Changing a nanobody against Methanoregula DNA polymerase sigma

Target sequence: MTSDRVLDLFYTEAVPVIRRVFFPEKVLVFGSRVKGTALENSDIDVIIIADFFRDIPFVNRAALVMKSVPFNRHVDYLCYTPDEFERTKDRSLILRDAAAYAVNVTG

Starting nanobody, numbered sequentially along the chain: QVQLQESGGGLVQAGGSLRLSCAASGSTSGIKLMGWYRQAPGKQRELVAVILRKYSLDADSVKGRFTISRDNAKNTVYLQMDSLRPEDTAVYYCNAAVYRGKMISYWGQGTQVTVSS

Modelled complex:
């Protein structure tokens, strides 16, 4: 349970589906809802790290996740393989910033 | 150990239709994802469509013209290709991905689709 009701719903309804479908090594939540600066309409920002994405081009991965994981709010997915994440995490401003506070919700 | 057998390729006039089939055999119970990729001469292999359980995603270049479907009882995936264009000419490859602690991809040998103008 968190103080953000949208995050709590995501953790209970979406994360179990993500785990079952994509077999992620790691699922991280970041962005305004985690920092406590979210507006009512703010999206959920999620990183999924899974070998599942290996043969799927990066630009197609978020759409596949959104179609496979029903949720009543827009979620911004960033989807990496483990190797891609390791190569990118220190070079991306978004990932470097998120690393300081992102919540691991893999389970 | 999954074997993939593609069929249904051939020569067709622009505006025509083809239906590709891919039958999976062997240790098929672990297949999590099936799909179609294509490679045109001088180009890299590109995603055409994938199917995951009952959900599918197709590439923007074929959006609205191609439909992927799956018959789970037969372990067979289909690609219905309508309104074919010369730029759809390529070798089409079936893919199946199995999860065993990591994803393992299996590929068919490919089937040629040639669309004449």
């Amino acid at each position: 349970m968190t103080s953000d009701r949208v995050l709590d719903l995501f953790y209970t309804e979406a994360v179990p589906v993500i785990r079952r479908v994509f077999f992620p090594e790691k699922v991280l939540v970041f962005g305004s809802r985690v920092k406590g600066t979210a507006l009512e309409n703010s999206d959920i920002d999620v990183i999924i790290i899974a070998d599942f994405f290996r043969d799927i081009p990066f630009v197609n991965r978020a759409a596949l996740v959104m179609k496979s994981v029903p949720f009543n709010r827009h979620v911004d997915y960033l989807c990496y393989t483990p190797d891609e994440f390791e190569r990118t995490k220190d070079r991306s401003l978004i990932l470097r910033d998120a690393a300081a506070y992102a919540v691991n919700v893999t389970g | 150990q999954v074997q993939l057998q593609e069929s249904g390729g051939g020569l067709v006039q622009a505006g025509g239709s083809l239906r590709l089939s891919c039958a999976a055999s062997g240790s098929t119970s672990g297949i999590k994802l099936m799909g179609w990729y294509r490679q045109a001469p001088g180009k890299q292999r590109e995603l055409v469509a994938v199917i995951l359980r009952k959900y599918s995603l197709d590439a923007d270049s074929v959006k609205g013209r191609f439909t992927i479907s799956r018959d789970n009882a037969k372990n067979t995936v289909y690609l219905q290709m309508d309104s074919l264009r010369p730029e759809d000419t390529a070798v089409y490859y079936c893919n199946a991905a199995v999860y065993r602690g990591k994803m393992i991809s299996y590929w068919g040998q490919g089937t040629q689709v040639t669309v004449s103008s």

Every structure and binding outcome here is computed, and none is measured.

Problem: Is L33F, in CDR1, predicted to mature affinity?

Solution: No, predicted affinity erodes sharply. The binder's Leu33 rests against the target's Phe52 and Ile56, whereas the variant has no reliable modelled placement. Phenylalanine is also hydrophobic, but its rigid ring may be too bulky here. The starting design remains the parent.

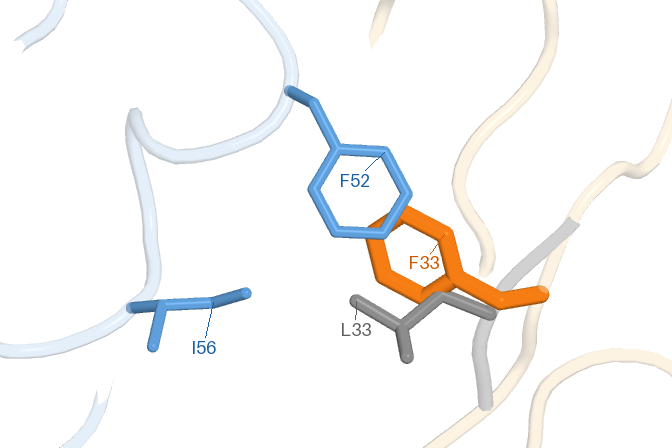
L33F beside target Phe52 and Ile56, with the old side chain gray, the new one orange and target residues blue. Here and below, any dashes link polar atoms that lie close in one sampled model; the description keeps to bonds found in a majority of the models.

Problem: What does L52V, in CDR2, do to predicted affinity?

Solution: It raises it greatly. Leu52 touches the target's Val21, Phe22, Phe52 and Leu64. Valine keeps only Phe52 and Leu64, while the binder's Arg53 comes to rest on target Val21. The shorter side chain may let the loop settle better against this hydrophobic patch. This variant becomes the parent.

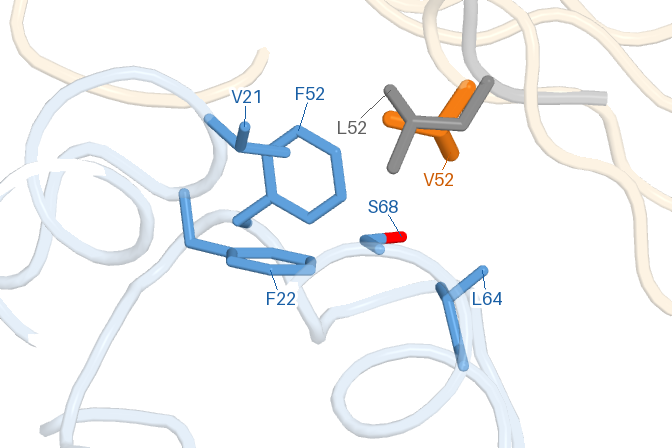
L52V with target Val21, Phe22, Phe52 and Leu64.

Problem: Is the K102R variant, changed in CDR3, a stronger or weaker predicted binder than the parent?

Solution: Neither, it is about on par. Lys102 only grazes the target's Asp51, and arginine puts its positive charge near the target's Arg54. Neither makes a firm favorable contact, and the parent stays.

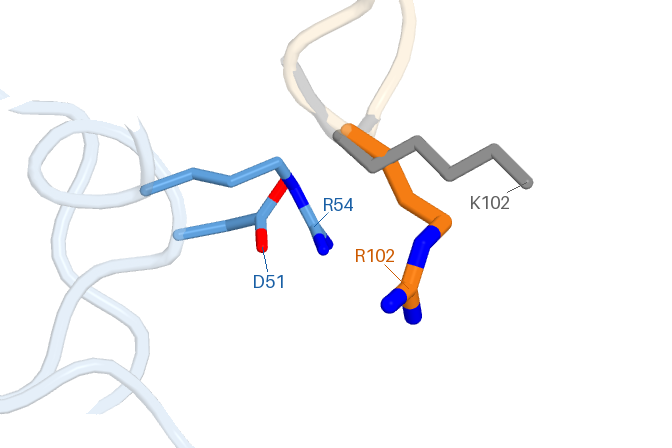
K102R with target Asp51 and Arg54.

Problem: Characterise the predicted binding outcome of K32I, in CDR1.

Solution: Predicted binding is impaired. Lys32 lies against the target's Phe23. Isoleucine keeps that contact and reaches target Phe52, but the binder's Arg53 leaves target Val21 and its Met103 stops packing against target Asp51. The branched side chain may unsettle neighboring loops. The change is dropped.

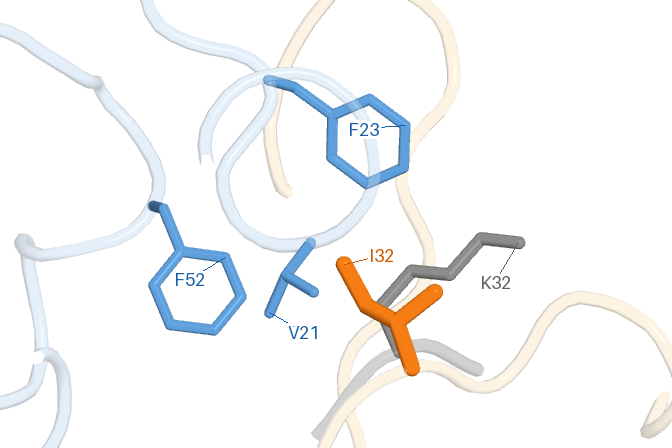
K32I with target Val21, Phe23 and Phe52.

Problem: Would K32L in CDR1, together with R53G in CDR2, be expected to mature affinity?

Solution: No, predicted affinity falls steeply. In the parent, Lys32 meets target Phe23, and Arg53 leans on target Val21 near the like-charged Arg20. The variant cannot be placed with confidence. Glycine removes a side chain and may loosen CDR2, but this step cannot separate the two changes. Both are dropped.

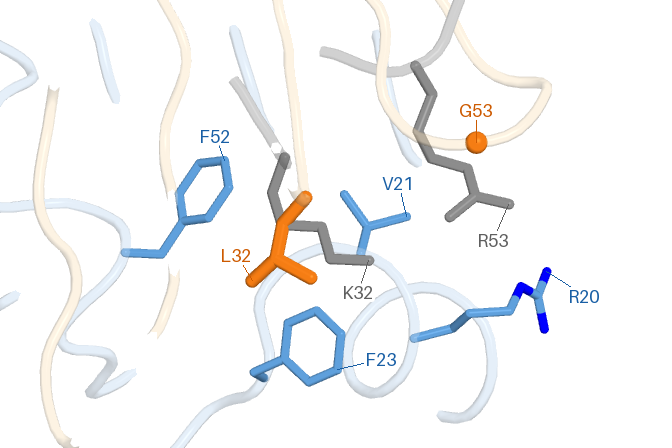
K32L and R53G with target Arg20, Val21 and Phe23.

Problem: What does M103D, in CDR3, do to predicted affinity?

Solution: It lowers it greatly. Met103 nestles against the target's Asp51 and Phe52 and makes backbone hydrogen bonds with Asp51 and Arg54. With aspartate, no dependable complex emerges. A carboxylate probably fits poorly beside an aromatic ring and another acid. The parent stays.

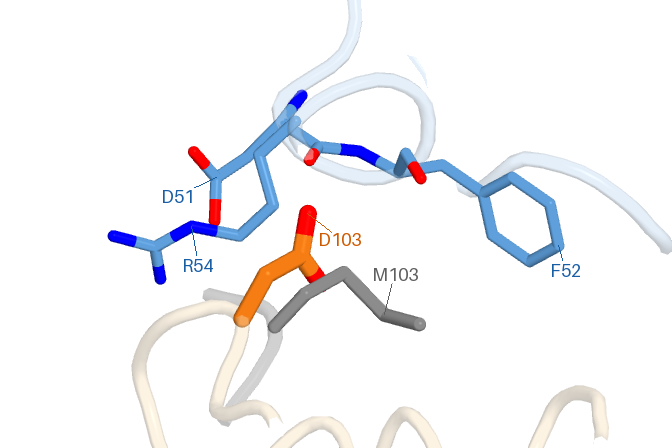
M103D laid onto the parent's pose, with target Asp51, Phe52 and Arg54.

Problem: Is the Y99P variant, changed in CDR3, expected to bind more or less strongly than the parent?

Solution: Less strongly. Both tyrosine and proline touch the target's Phe23, but the binder's Leu33 loses target Ile56. Proline offers less surface and constrains the backbone, which may shift the nearby loops. It is not kept.

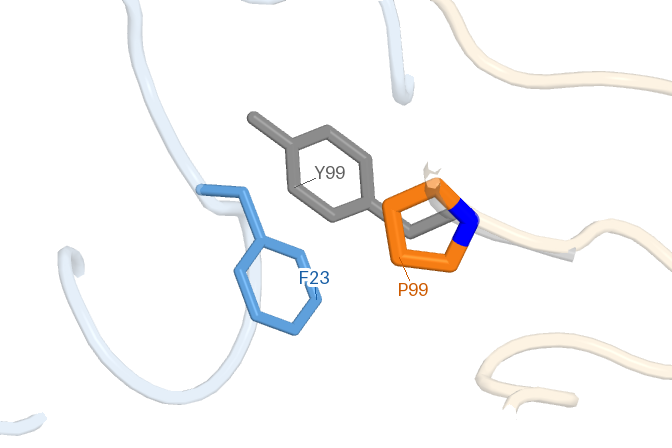
Y99P with target Phe23.

Problem: Characterise the predicted binding outcome of Y55D, in CDR2.

Solution: Predicted binding is essentially unchanged. Tyr55 lies along the target's Lys67 and Ser68, which aspartate merely brushes, forming no salt bridge. The ring's packing apparently contributes little. The parent stays.

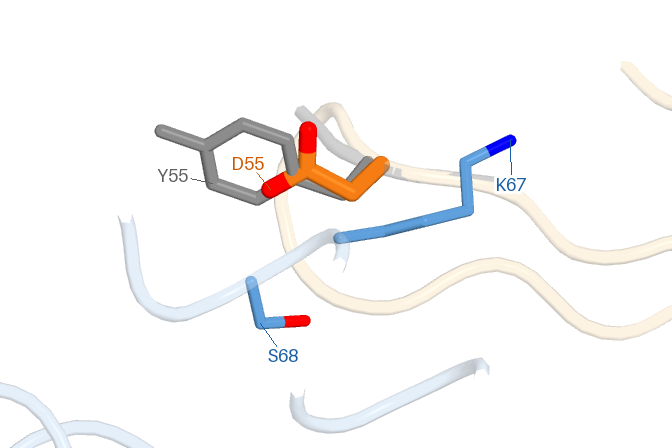
Y55D with target Lys67 and Ser68.

Problem: Would K32E, in CDR1, count as affinity-maturing in the predictions?

Solution: No, predicted affinity erodes badly. The binder's Lys32 packs against target Phe23, while the glutamate variant has no trustworthy placement. Lysine's long flexible chain, its positive charge, or both may matter beside that ring. The change is dropped.

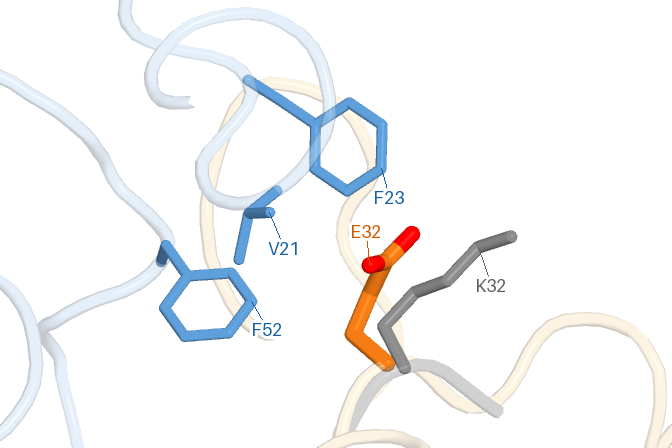
K32E laid onto the parent's pose, with target Val21, Phe23 and Phe52.

Problem: What does V50N, in CDR2, do to predicted affinity?

Solution: It lowers it sharply. Val50 only skims the target's Leu64, yet with asparagine the complex becomes uncertain. So light a contact hardly explains the loss; valine may instead support the binder's own surface. The parent stays.

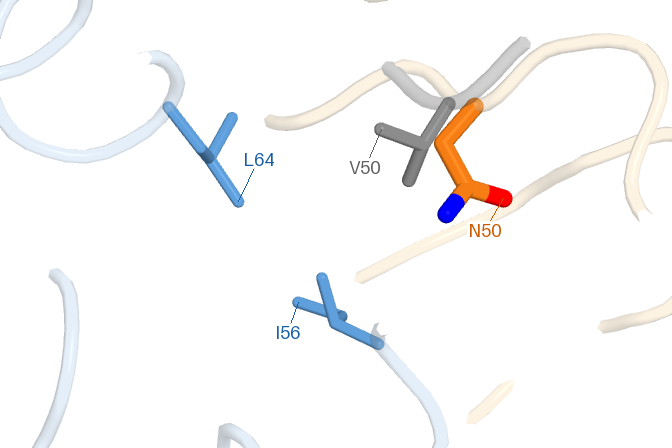
V50N with target Ile56 and Leu64.

Problem: Is the A97K variant, changed in CDR3, a stronger or weaker predicted binder than the parent?

Solution: Stronger. Ala97 has no consistent target contact. Lysine lays its chain against the target's Phe52 and hydrogen bonds to the backbone of target Arg54, so its length and polar tip both seem useful. The binder's Arg45 also gains a salt bridge to target Asp55, and its Met103 reaches target Phe23.

These gains apparently outweigh the losses: binder Leu33 leaves target Ile56, binder Leu47 leaves target Asn60, and Met103 gives up its backbone bond with target Asp51. The variant, carrying L52V and A97K, becomes the parent.

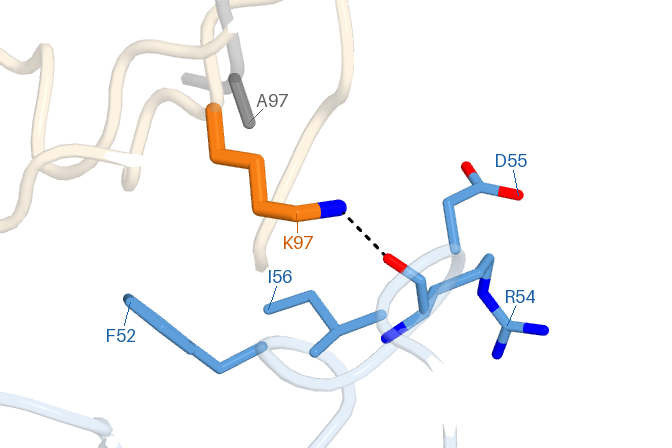
A97K with target Phe52, Arg54, Asp55 and Ile56.

Problem: Characterise the predicted binding outcome of Y55F with S56W, both in CDR2.

Solution: Predicted binding stays about the same. Phenylalanine preserves tyrosine's packing on the target's Lys67 and Ser68. Tryptophan loses Ser56's backbone hydrogen bond with Lys67 and makes only glancing contact. This part of the interface seems tolerant, although opposing effects could cancel. Neither change is kept.

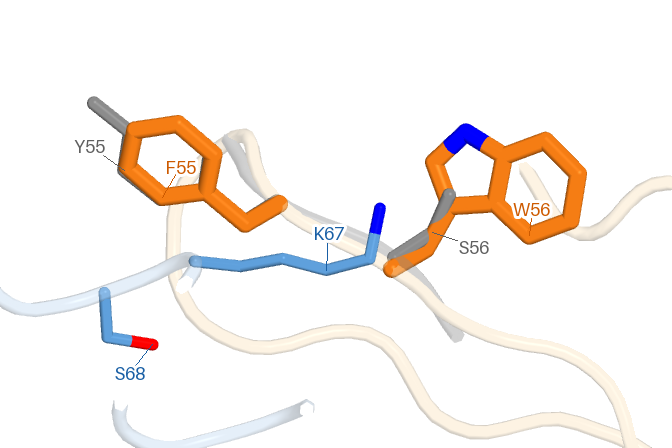
Y55F and S56W with target Lys67 and Ser68.

Problem: Is L57S, in CDR2, predicted to mature affinity?

Solution: No, predicted affinity drops steeply. Leu57 covers Asn60, Ala63 and Leu64 on a target helix, while serine just grazes Leu64 and Lys67. The binder's Leu47 and Val50 pick up target Asn60 and Leu64 respectively, but its Arg53 loses target Val21. Small, polar serine probably cannot replace leucine's hydrophobic cover. The parent stays.

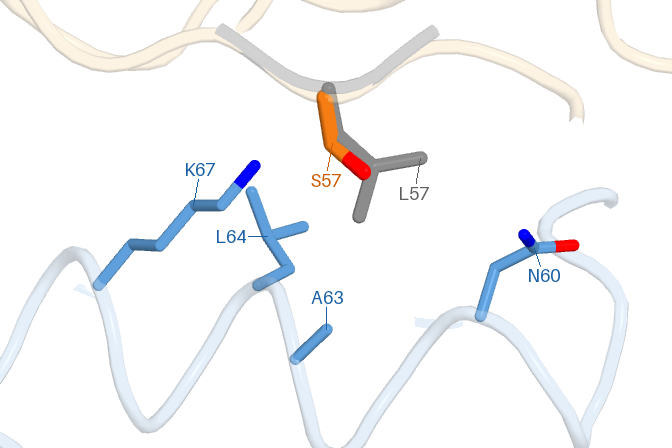
L57S with target Asn60, Ala63, Leu64 and Lys67.

Problem: What does V50S, in CDR2, do to predicted affinity?

Solution: It lowers it greatly. Val50 still has only a faint contact with target Leu64, and the serine variant finds no reliable placement. Together with asparagine, this suggests that the position needs nonpolar bulk, perhaps to support its neighbors. The change is dropped.

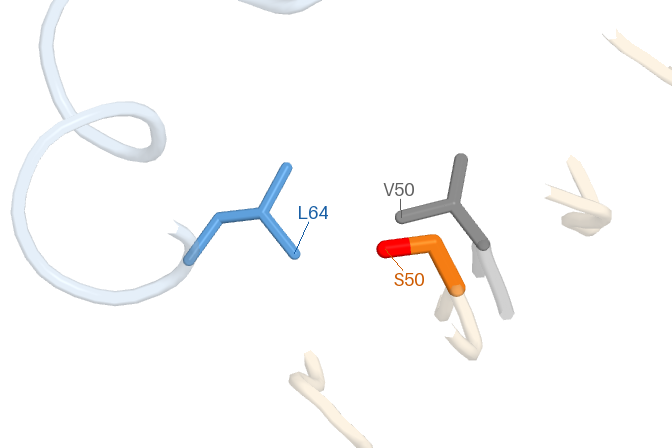
V50S with target Leu64.

Problem: Does R53E in CDR2, together with M103I in CDR3, give a stronger or weaker predicted binder than the parent?

Solution: Stronger. At binder position 53, arginine's packing on target Val21 gives way to a salt bridge between glutamate and target Arg20. Ile103 keeps methionine's contacts with target Phe23 and Phe52 but leaves Asp51, and the binder's Lys97 gains target Ile56. Charge pairing and hydrophobic fit are both plausible causes, and neither change is tested alone. Both join the parent.

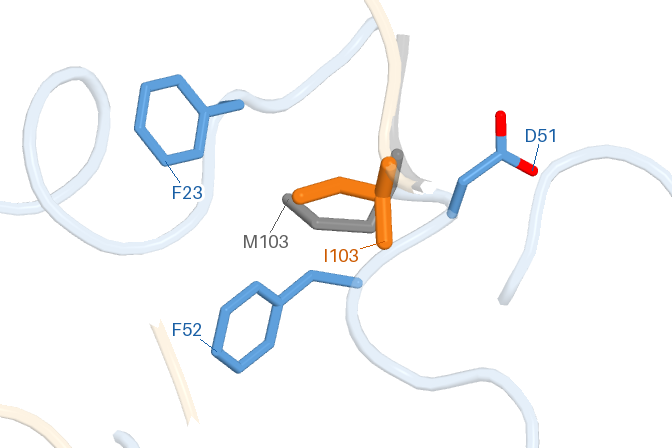
M103I with target Phe23, Asp51 and Phe52.

Problem: Characterise the predicted binding outcome of K32W, in CDR1.

Solution: Predicted binding is severely impaired. Where lysine meets only target Phe23, tryptophan also covers Arg20 and Val21 and hydrogen bonds to Val21's backbone. The binder's Leu47 and Val50 gain target Asn60 and Leu64 as well. However, the binder's Arg45 loses its salt bridge to target Asp55, its Val52 leaves target Leu64, and its Lys97 leaves target Phe52. The large ring may shift the binder off more valuable contacts. The parent stays.

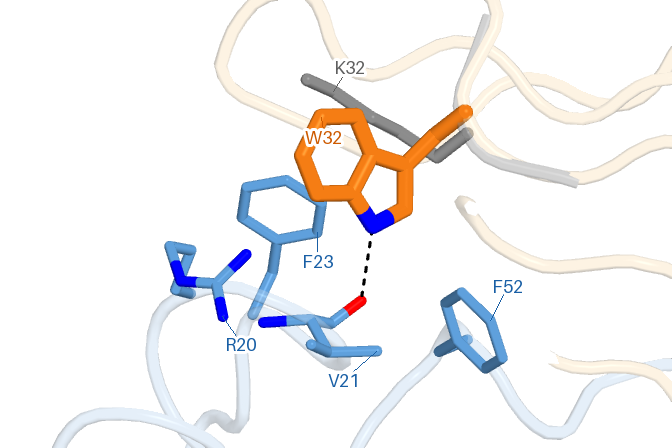
K32W with target Arg20, Val21 and Phe23.

Problem: Would K102R, in CDR3 of the current parent, be expected to mature affinity?

Solution: No, predicted affinity stays flat. Neither lysine nor arginine keeps a contact with the target here, so exchanging these positive side chains probably matters little. The parent stays.

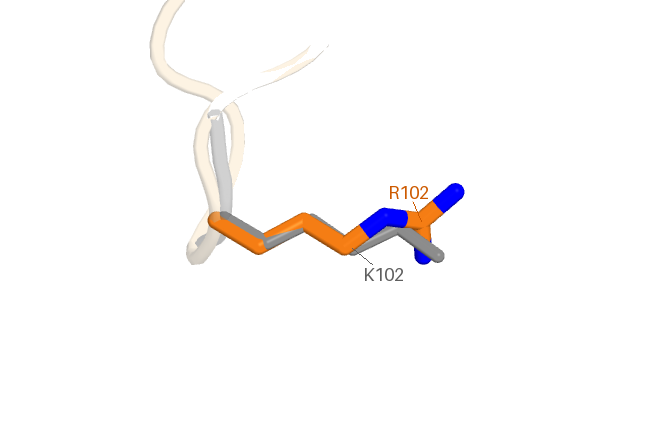
K102R, with no target residue close enough to be drawn.

The best design carries L52V, R53E, A97K and M103I. It is predicted to bind far better than the start, with a confidently modelled interface.

Final sequence: QVQLQESGGGLVQAGGSLRLSCAASGSTSGIKLMGWYRQAPGKQRELVAVIVEKYSLDADSVKGRFTISRDNAKNTVYLQMDSLRPEDTAVYYCNAKVYRGKIISYWGQGTQVTVSS

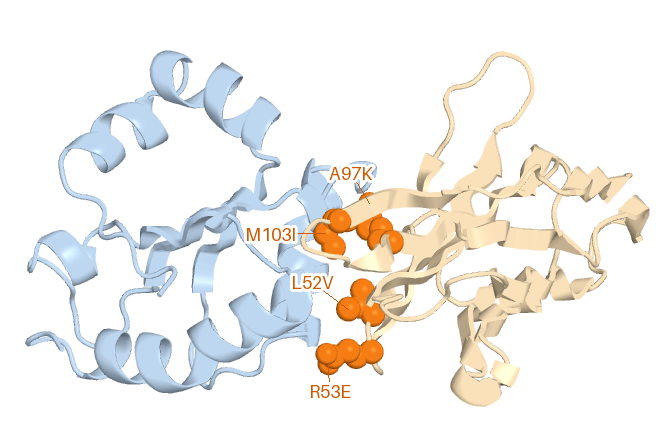
The whole final complex, with the target pale blue, the binder pale orange and side chains that differ from the start as orange spheres.

The predictions favor closely fitted hydrophobic cover of the target's Phe23, Phe52 and Leu64. The binder's Leu33, Val52, Ile103 and the chain of Lys97 surround Phe52. Its Lys32, Tyr99 and Ile103 meet Phe23, while its Val52 and Leu57 cover Leu64. Around these, the favored design has binder Glu53 paired with target Arg20, binder Arg45 paired with target Asp55, and binder Lys97 bonding to the backbone of target Arg54.

In the binder, the predictions favor keeping lysine at 32 and avoiding a ring at 33, polar side chains at 50, serine at 57, proline at 99 and aspartate at 103. Positions 55 and 102, and probably 56, tolerate the changes tried without gaining from them. Extra contacts appear to help only when the rest of the interface stays well seated.